Scientist: The site on the serine/threonine-protein kinase RsbW from Stella mixes greasy leucines and methionines with charged glutamates and arginines. How can a small helical binder cover the hydrocarbon while accommodating the charges?

The target: MPARTIRISKSLEDLQSIAEFVETFCAEEGVADGAAFHLSLVVEEAASNVVRHAYAQGGTDGTLSMERSGDSVTVEIVDDGPAFDPLSVPPPDPNQPLMEREIGGLGVEMIRRMTDRQDYRRDAGRNRLTLVKQV

The starting minibinder, 92 residues long: GLVEQAEEVVEEARKVKAEVDANDSYTEFEKEFLYKRILGLAIVLAEKLVNKNMKEKAIELKEQLEEVMEPMIKKSPKVKSLFNELGEIINS

Computed backbone of the complex, before any changes:
């Protein structure tokens, strides 16, 4: 099936459209509920990183793409913010709003736990995070 | 270490509950998002605790989170599914 793509909103309050996109993708592609919930959680966390870091620091364009090929789902998240590897451990900031707060790099560990491959690259002024989950 | 991280997750869960209970402007999606993320983090920690032969601490983590988020566990299939996964990891 061809990849499906959605723009990541500049506000965390609009993450519901991302969650609905993931649910629709998983339903259409026949992804079982357990894997679908893991994908939803991981994609929402990764998309929130674009809002928290890329858009907050001058980025203007973030996209999420999902594609199933056989028994693999590939997620790509691309933004035009400053170079930022979302697989790195962010510093704690207890003053962040609840929707933006990090707990000691545990978000990265969650992404690694719930997907099978993770890759980050910086290319042509864009950050590209690729996540692969066997479903 | 792991025990301190588990305490931080529980403390964050309690802050989430206090704030969403006190503030009617949180949507059901936002509440679900906050609690799902806490459970995702708890799953990571529980697996590590069990692997380090600290199962009692993983049980304590689960019990403290259940106390905080019981209404959401009953209401949201996604929150319930993650909470059940947390229990399965501990009993693995």
């Amino acid at each position: 099936m061809p990849a499906r793509t959605i723009r990541i909103s500049k506000s965390l309050e609009d993450l519901q459209s991302i969650a609905e996109f993931v649910e629709t993708f998983c339903a259409e592609e026949g992804v079982a509920d357990g894997a679908a919930f893991h994908l939803s959680l991981v994609v929402e966390e990764a998309a929130s990183n674009v809002v928290r870091h890329a858009y907050a620091q001058g980025g203007t364009d973030g996209t999420l793409s999902m594609e199933r090929s056989g028994d693999s789902v590939t997620v790509e998240i691309v933004d035009d913010g400053p170079a930022f590897d979302p697989l790195s451990v962010p510093p704690p900031d207890p003053n962040q709003p609840l929707m933006e707060r990090e707990i000691g790099g545990l978000g990265v560990e969650m992404i690694r736990r719930m997907t099978d491959r993770q890759d980050y690259r910086r290319d042509a002024g864009r950050n590209r995070l690729t996540l692969v989950k066997q479903v | 270490g792991l025990v301190e991280q588990a305490e931080e997750v529980v403390e964050e869960a309690r802050k989430v509950k206090a704030e969403v209970d006190a503030n009617d402007s949180y949507t059901e999606f936002e509440k679900e998002f906050l609690y799902k993320r806490i459970l995702g983090l708890a799953i990571v920690l529980a697996e590590k605790l069990v692997n380090k032969n600290m199962k009692e601490k993983a049980i304590e983590l689960k019990e403290q989170l259940e106390e905080v988020m019981e209404p959401m566990i009953k209401k949201s299939p996604k929150v319930k599914s993650l909470f059940n996964e947390l229990g399965e990891i501990i009993n693995s």

Colleague: Mainly with its second helix, flanked by the first and fourth. All structures and outcomes here are computed predictions rather than measurements.

Scientist: How does the binder's F33->Y + L41->Y affect the bound state?

Colleague: It is predicted to be stabilised, so this mutant becomes the incumbent. Both positions are on helix 2. Y33 keeps target L15 and E44 but leaves M99, while Y41 keeps target L106 but leaves I103 and M110. Tyrosine may suit a partly polar surface, though these contacts neither explain the gain nor credit either replacement.

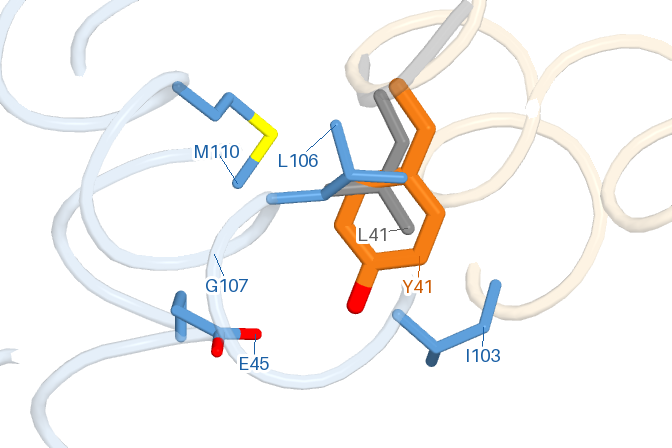
L41->Y near target I103, L106 and M110, with the old side chain gray, the new orange and target residues blue. Dashes in these pictures mark polar contacts in a single prediction; some don't hold up in repeat predictions, and the text doesn't count them.

Scientist: Which binds more tightly, Q5->V + Y33->L + R37->K + Y41->I or the incumbent?

Colleague: The incumbent, by a wide predicted margin. V5, on helix 1, loses a hydrogen bond to target E102's backbone, and L33 loses target L15. K37 gains a salt bridge to target E45 and I41 reaches target M110, but these may not repay the loss of the aromatic rings.

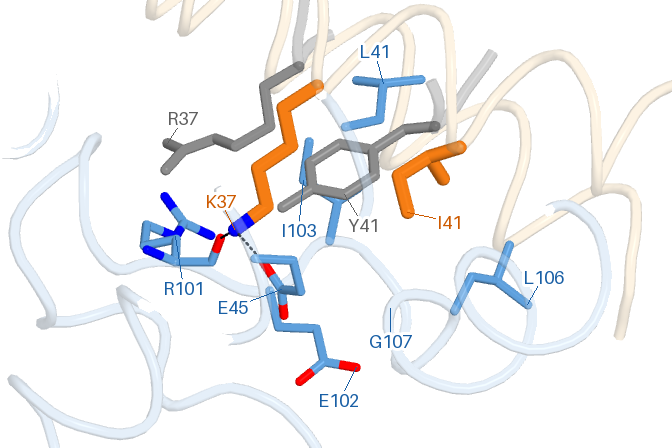
R37->K and Y41->I near target E45, R101 and L106.

Scientist: Does K36->T strengthen, weaken or preserve binding?

Colleague: Strengthens, by this estimate, and it is carried forward. The helix 2 lysine gives up a hydrogen bond to target S40 and a salt bridge to E44, while threonine only grazes target L41. Perhaps confining a long, charged side chain costs more than those bonds return.

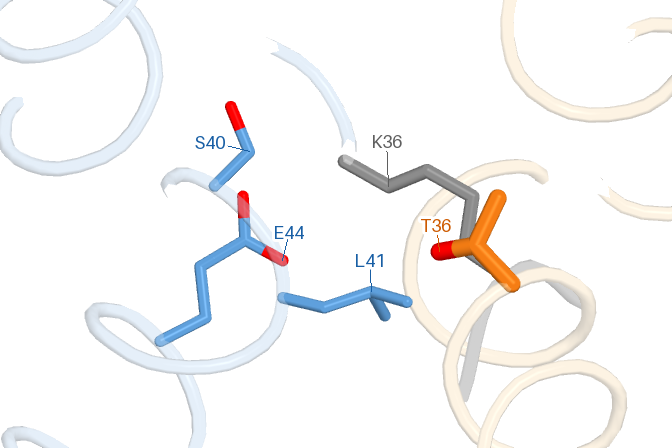
K36->T beside target S40, L41 and E44.

Scientist: How would binding shift with E8->N + R37->S?

Colleague: It would probably weaken sharply. Position 8 loses only a faint touch on target I103. Serine at 37 escapes repulsion from target R52 but forfeits the salt bridge to E45, which makes it the likelier culprit.

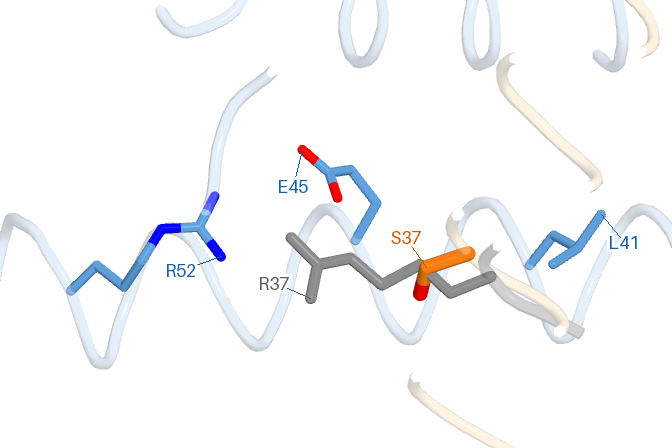
R37->S near target L41, E45 and R52.

Scientist: Is K15->E worse at binding than the incumbent?

Colleague: No, they're predicted to be comparable, so the incumbent stays. Glutamate gives this unengaged helix 1 position a salt bridge to target R101, but water may compete well for both charges.

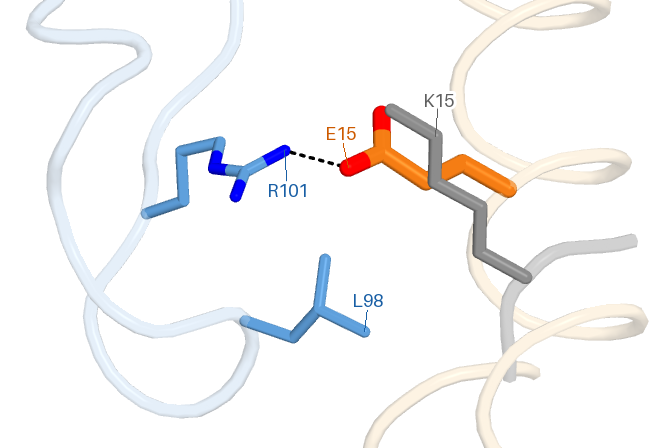
K15->E near target L98 and R101.

Scientist: True or false: F29->I + E85->R would favor binding.

Colleague: False; the prediction strongly disfavors it, and the binder shifts. On helix 2, position 29 trades target L15, Q16 and A19 for E13. On helix 4, R85 rests against target F37, abandoning the hydrogen bond to H38 and salt bridge to R113. Either the lost ring or the reversed charge could be responsible.

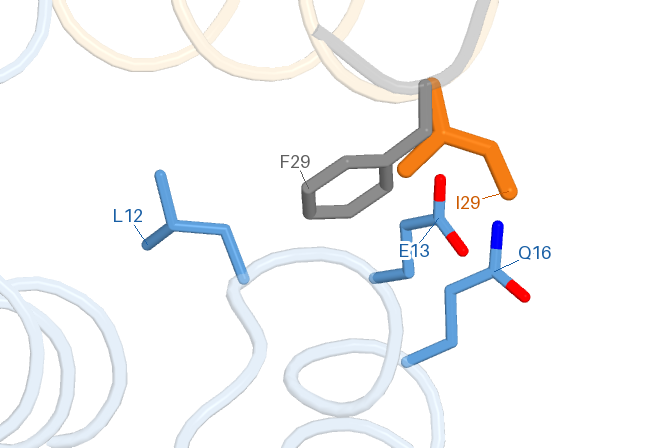
F29->I near target L12, E13 and Q16, with the old binder overlaid on the new pose.

Scientist: What does Y33->L + L82->R do to the bound state?

Colleague: It is greatly destabilised in the model. L33 exchanges target E44 for L12, while R82, on helix 4, stays against target L41 and pairs with E44. Binder F29 loses target A19 and binder I43 loses M114, suggesting that the new salt bridge comes with a poorer overall fit.

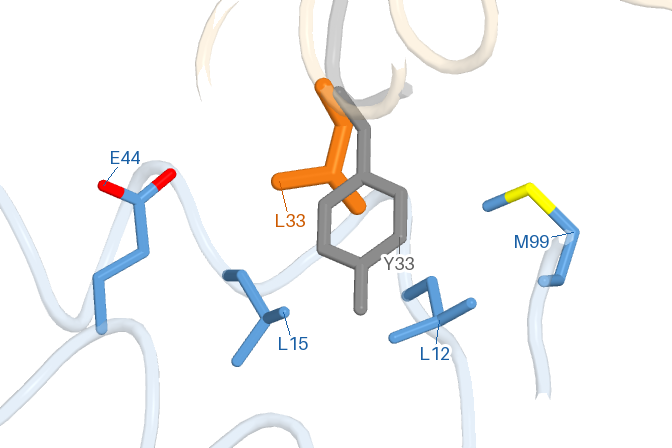
Y33->L near target L12, L15 and E44, with the old binder overlaid on the new pose.

Scientist: Compare Q5->V + R37->K + Y41->I + S81->E with the incumbent: which holds tighter?

Colleague: The incumbent is expected to, by far. V5 moves to target P94, and E81 stays against target F37. K37 loses the bridge to target E45 yet remains near the positive R52. I41 still touches target L106, but binder L45 no longer does. Y33 is intact here, so its loss isn't needed for such a drop.

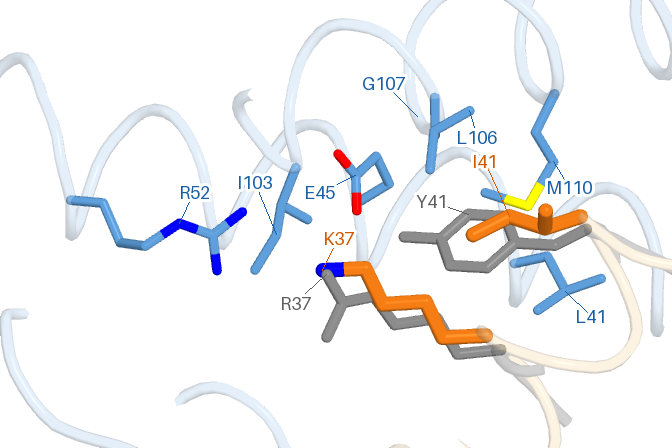
R37->K and Y41->I near target E45, R52 and L106.

Scientist: What is your estimate for Q5->H: stronger, weaker or unchanged?

Colleague: Weaker, by this estimate. Glutamine only brushes target G104 and L106, whereas histidine lies against E102 and hydrogen-bonds to it. That added contact doesn't explain the decline.

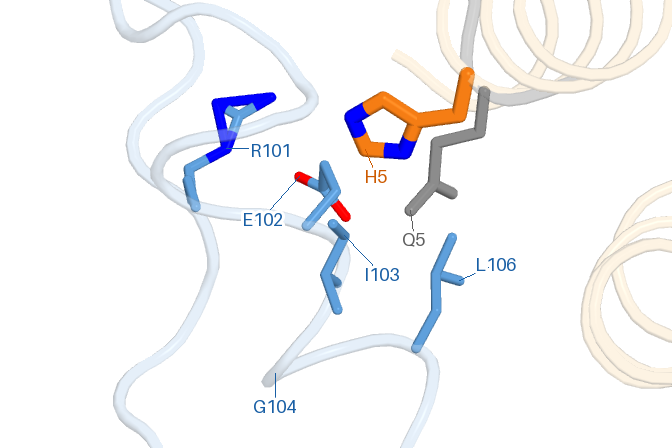
Q5->H near target E102, G104 and L106.

Scientist: How would binding respond to Q5->F + T36->Y + V44->Y + S81->Y?

Colleague: It would likely weaken greatly, although each ring finds a partner: F5 meets target P92 and R101, Y36 hydrogen-bonds to target E44, and Y81 adds target G34. However, Y44 trades target M110 and R113 for L106, and binder K48 loses its bridge to target E109. The compact valine may fit where a ring cannot.

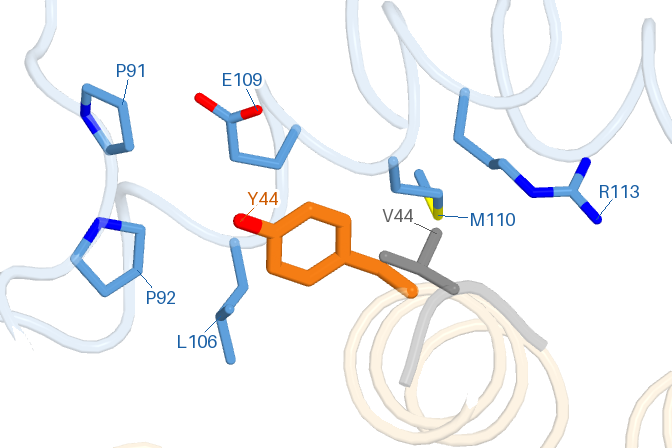
V44->Y near target L106, E109, M110 and R113.

Scientist: Is Q5->D + I43->A + E47->F + K78->A a worse binder than the incumbent?

Colleague: Yes, predicted to be far worse, with no reliable placement. It removes the side chains that cover target M114 from position 43, pair with target R113 from 47, and meet target F37 and E44 from 78 on helix 4. Their separate costs are unknown.

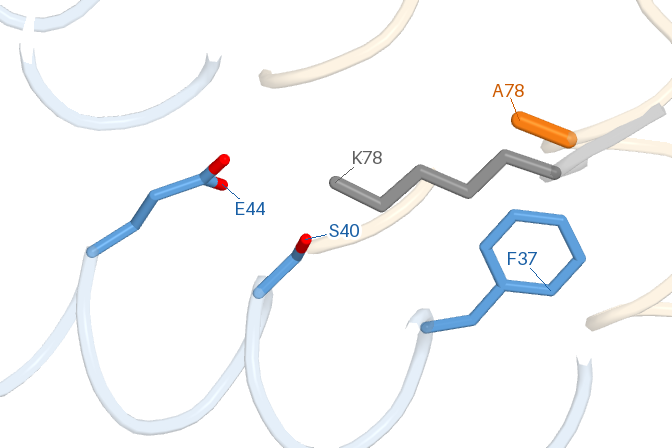
K78->A near target F37, S40 and E44, with the mutant overlaid on the incumbent's pose.

Scientist: True or false: E8->Q + Y41->D + L45->R + L82->K would help binding.

Colleague: False; predicted binding is much poorer, and the arrangement is uncertain. Binder Y41 and L45 normally cover target L106, and binder L82 covers target L41. Charges there would probably have to shed water without adequate compensation.

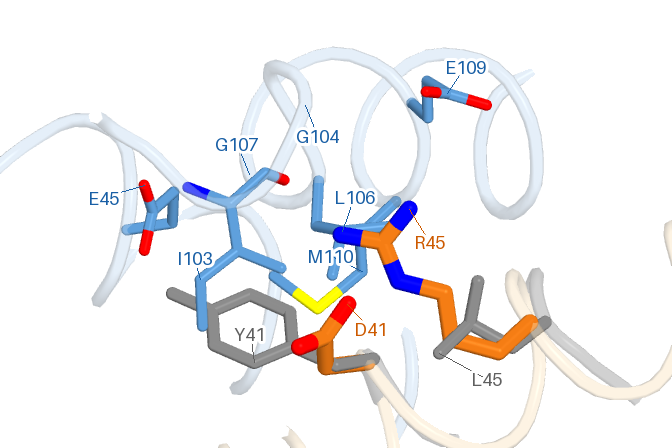
Y41->D and L45->R near target I103, L106 and M110, with the mutant overlaid on the incumbent's pose.

Scientist: How would you characterise the bound state with I43->E?

Colleague: Destabilised, according to the prediction. Glutamate keeps the contact with target M114 and adds bonds to H38 and R113. Meanwhile binder E85 loses its bridge to that arginine, and binder E47 stops lying against it. The acids may be competing for one partner.

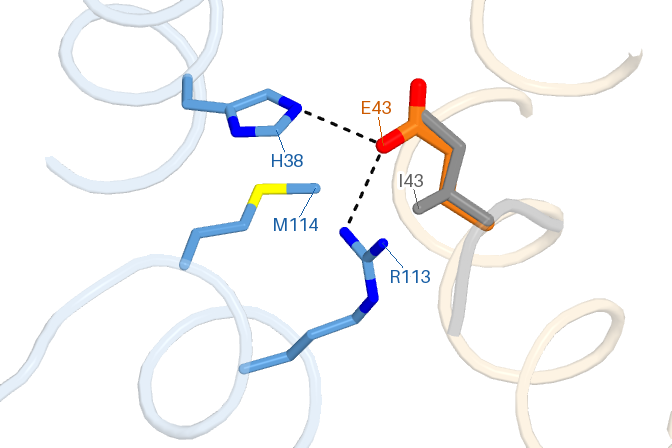
I43->E beside target H38, R113 and M114.

Scientist: Which binds better, E30->Q or the incumbent?

Colleague: Neither; they look equivalent in the model, so the incumbent stands. Neither side chain at this helix 2 position holds a lasting target contact here, so its charge seems to matter little.

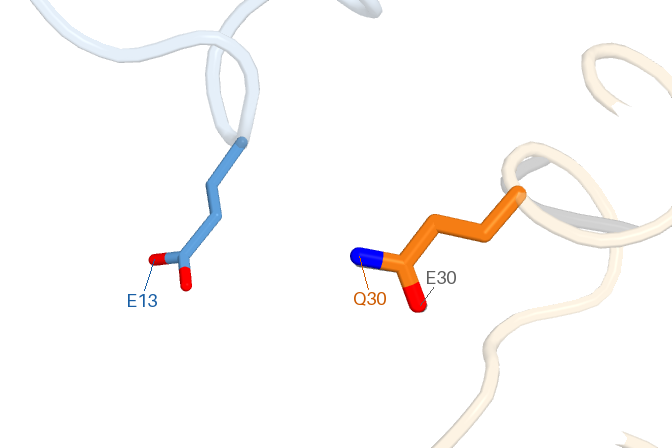
E30->Q near target E13.

Scientist: Would Y33->E + T36->I + E47->D + E85->V strengthen, weaken or preserve binding?

Colleague: Weaken it severely, by this estimate, leaving no dependable pose. E33 puts an acid where the ring meets target L15 and E44, plausibly repelling the latter, and V85 cannot make glutamate's bonds to target H38 and R113. The effects of I36 and D47 can't be separated from these.

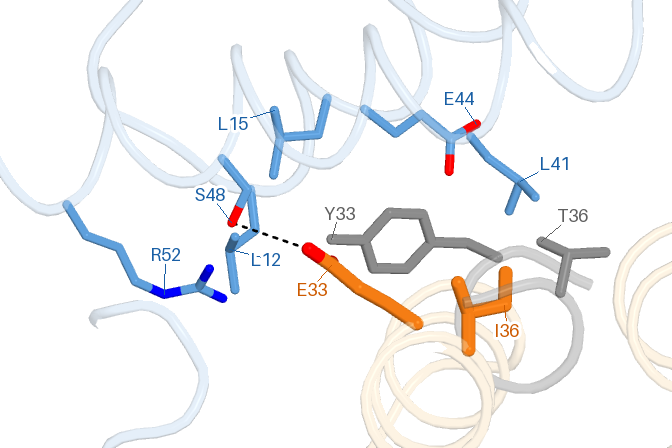
Y33->E and T36->I near target L15, L41 and E44.

Scientist: Where would E8->W + L45->H take binding?

Colleague: It would probably weaken. Position 8 loses its faint contact with target I103, and the large ring finds no steady partner. H45 still touches target L106, but its polar ring may suit that surface less than leucine does.

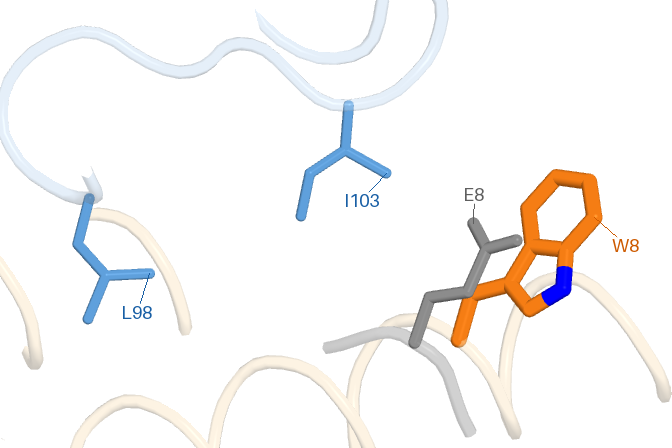
E8->W near target L98 and I103.

Scientist: Does V10->A + K15->E + E47->D + V79->T bind worse than the incumbent?

Colleague: No, it's predicted to bind better, and all four replacements are carried forward. E15 bridges to target R101, and the shorter D47 retains both close contact and a salt bridge with target R113. Positions 10 and 79 have no steady target contact before or after, though binder K78 now reaches target L41. A subtle adjustment of the helices is possible, but no replacement can claim the gain.

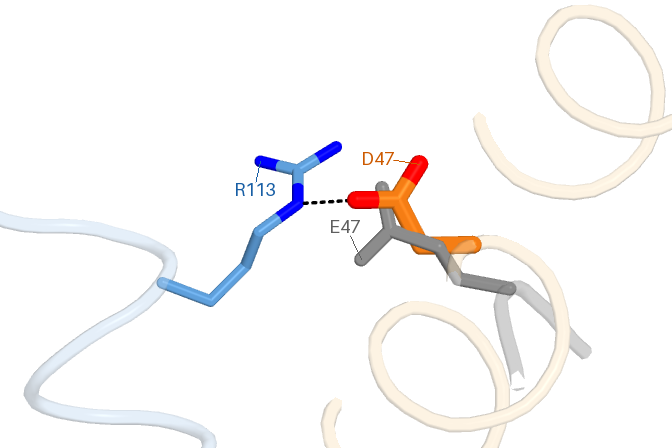
E47->D beside target R113.

Scientist: True or false: E85->D would favor binding.

Colleague: False; predicted binding is essentially unaffected, so E85 stays. Both acids hydrogen-bond to target H38, which apparently tolerates either length.

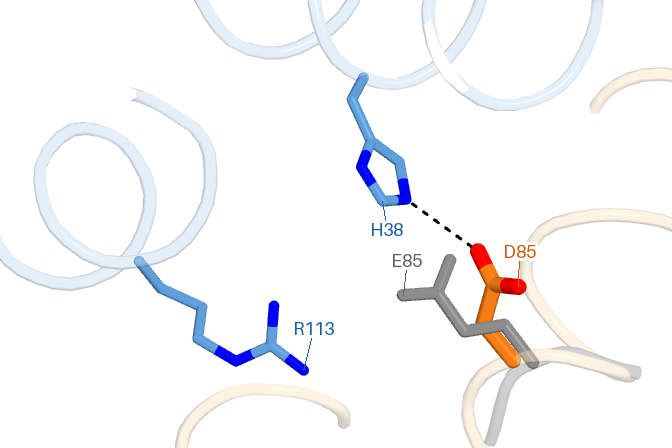
E85->D near target H38 and R113.

Scientist: What is the impact of E15->K on the bound state?

Colleague: It is about unaltered in the prediction, so E15 stays. Restoring lysine removes the bridge to target R101, again suggesting that this pair contributes little.

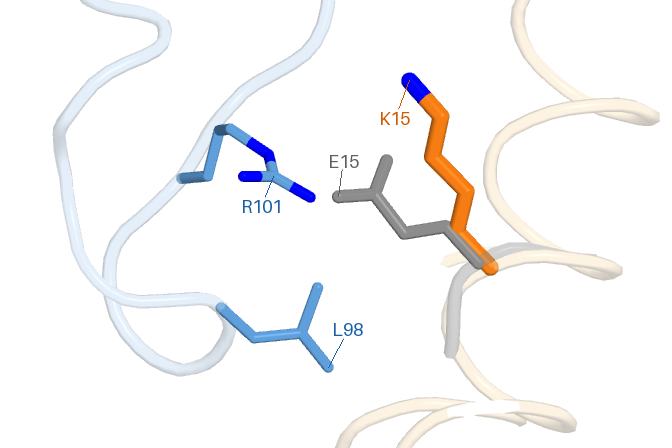
E15->K near target L98 and R101.

Scientist: Which design comes out best overall?

Colleague: The one carrying V10->A + K15->E + F33->Y + K36->T + L41->Y + E47->D + V79->T. It is predicted to bind far better than the start, with a confidently modelled interface.

Its sequence: GLVEQAEEVAEEAREVKAEVDANDSYTEFEKEYLYTRILGYAIVLADKLVNKNMKEKAIELKEQLEEVMEPMIKKSPKTKSLFNELGEIINS

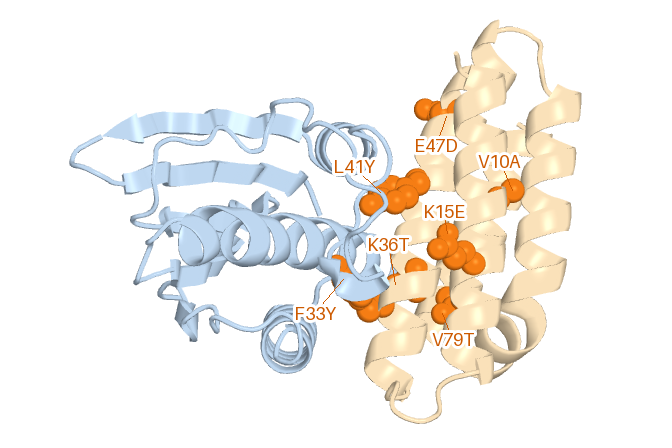
The whole final complex, with the target pale blue, the binder pale orange and side chains that differ from the start as orange spheres.

Scientist: So what does this target want from a binder?

Colleague: The predictions favor a largely nonpolar face on helix 2. That means rings at binder 29 and 33 against target L15, tyrosine at 41 and leucine at 45 over target L106, compact valine at 44 against target M110, and isoleucine at 43 on target M114. Binder V16 and L34, never varied, cover target L98, and binder L82 covers target L41.

Around that face, they favor arginine at binder 37, which in the final model hydrogen-bonds to the backbone of target L98 and R101, and threonine over lysine at 36. Acids at binder 47 and 85 suit target R113 and H38, while binder K48 and K78 pair with target E109 and E44. Many of these preferences are inferred from grouped replacements.

The predictions argue against charging the nonpolar contacts, adding several bulky rings at once, or crowding acids around target R113. An extra salt bridge or hydrogen bond is not, by itself, a reason to expect tighter binding.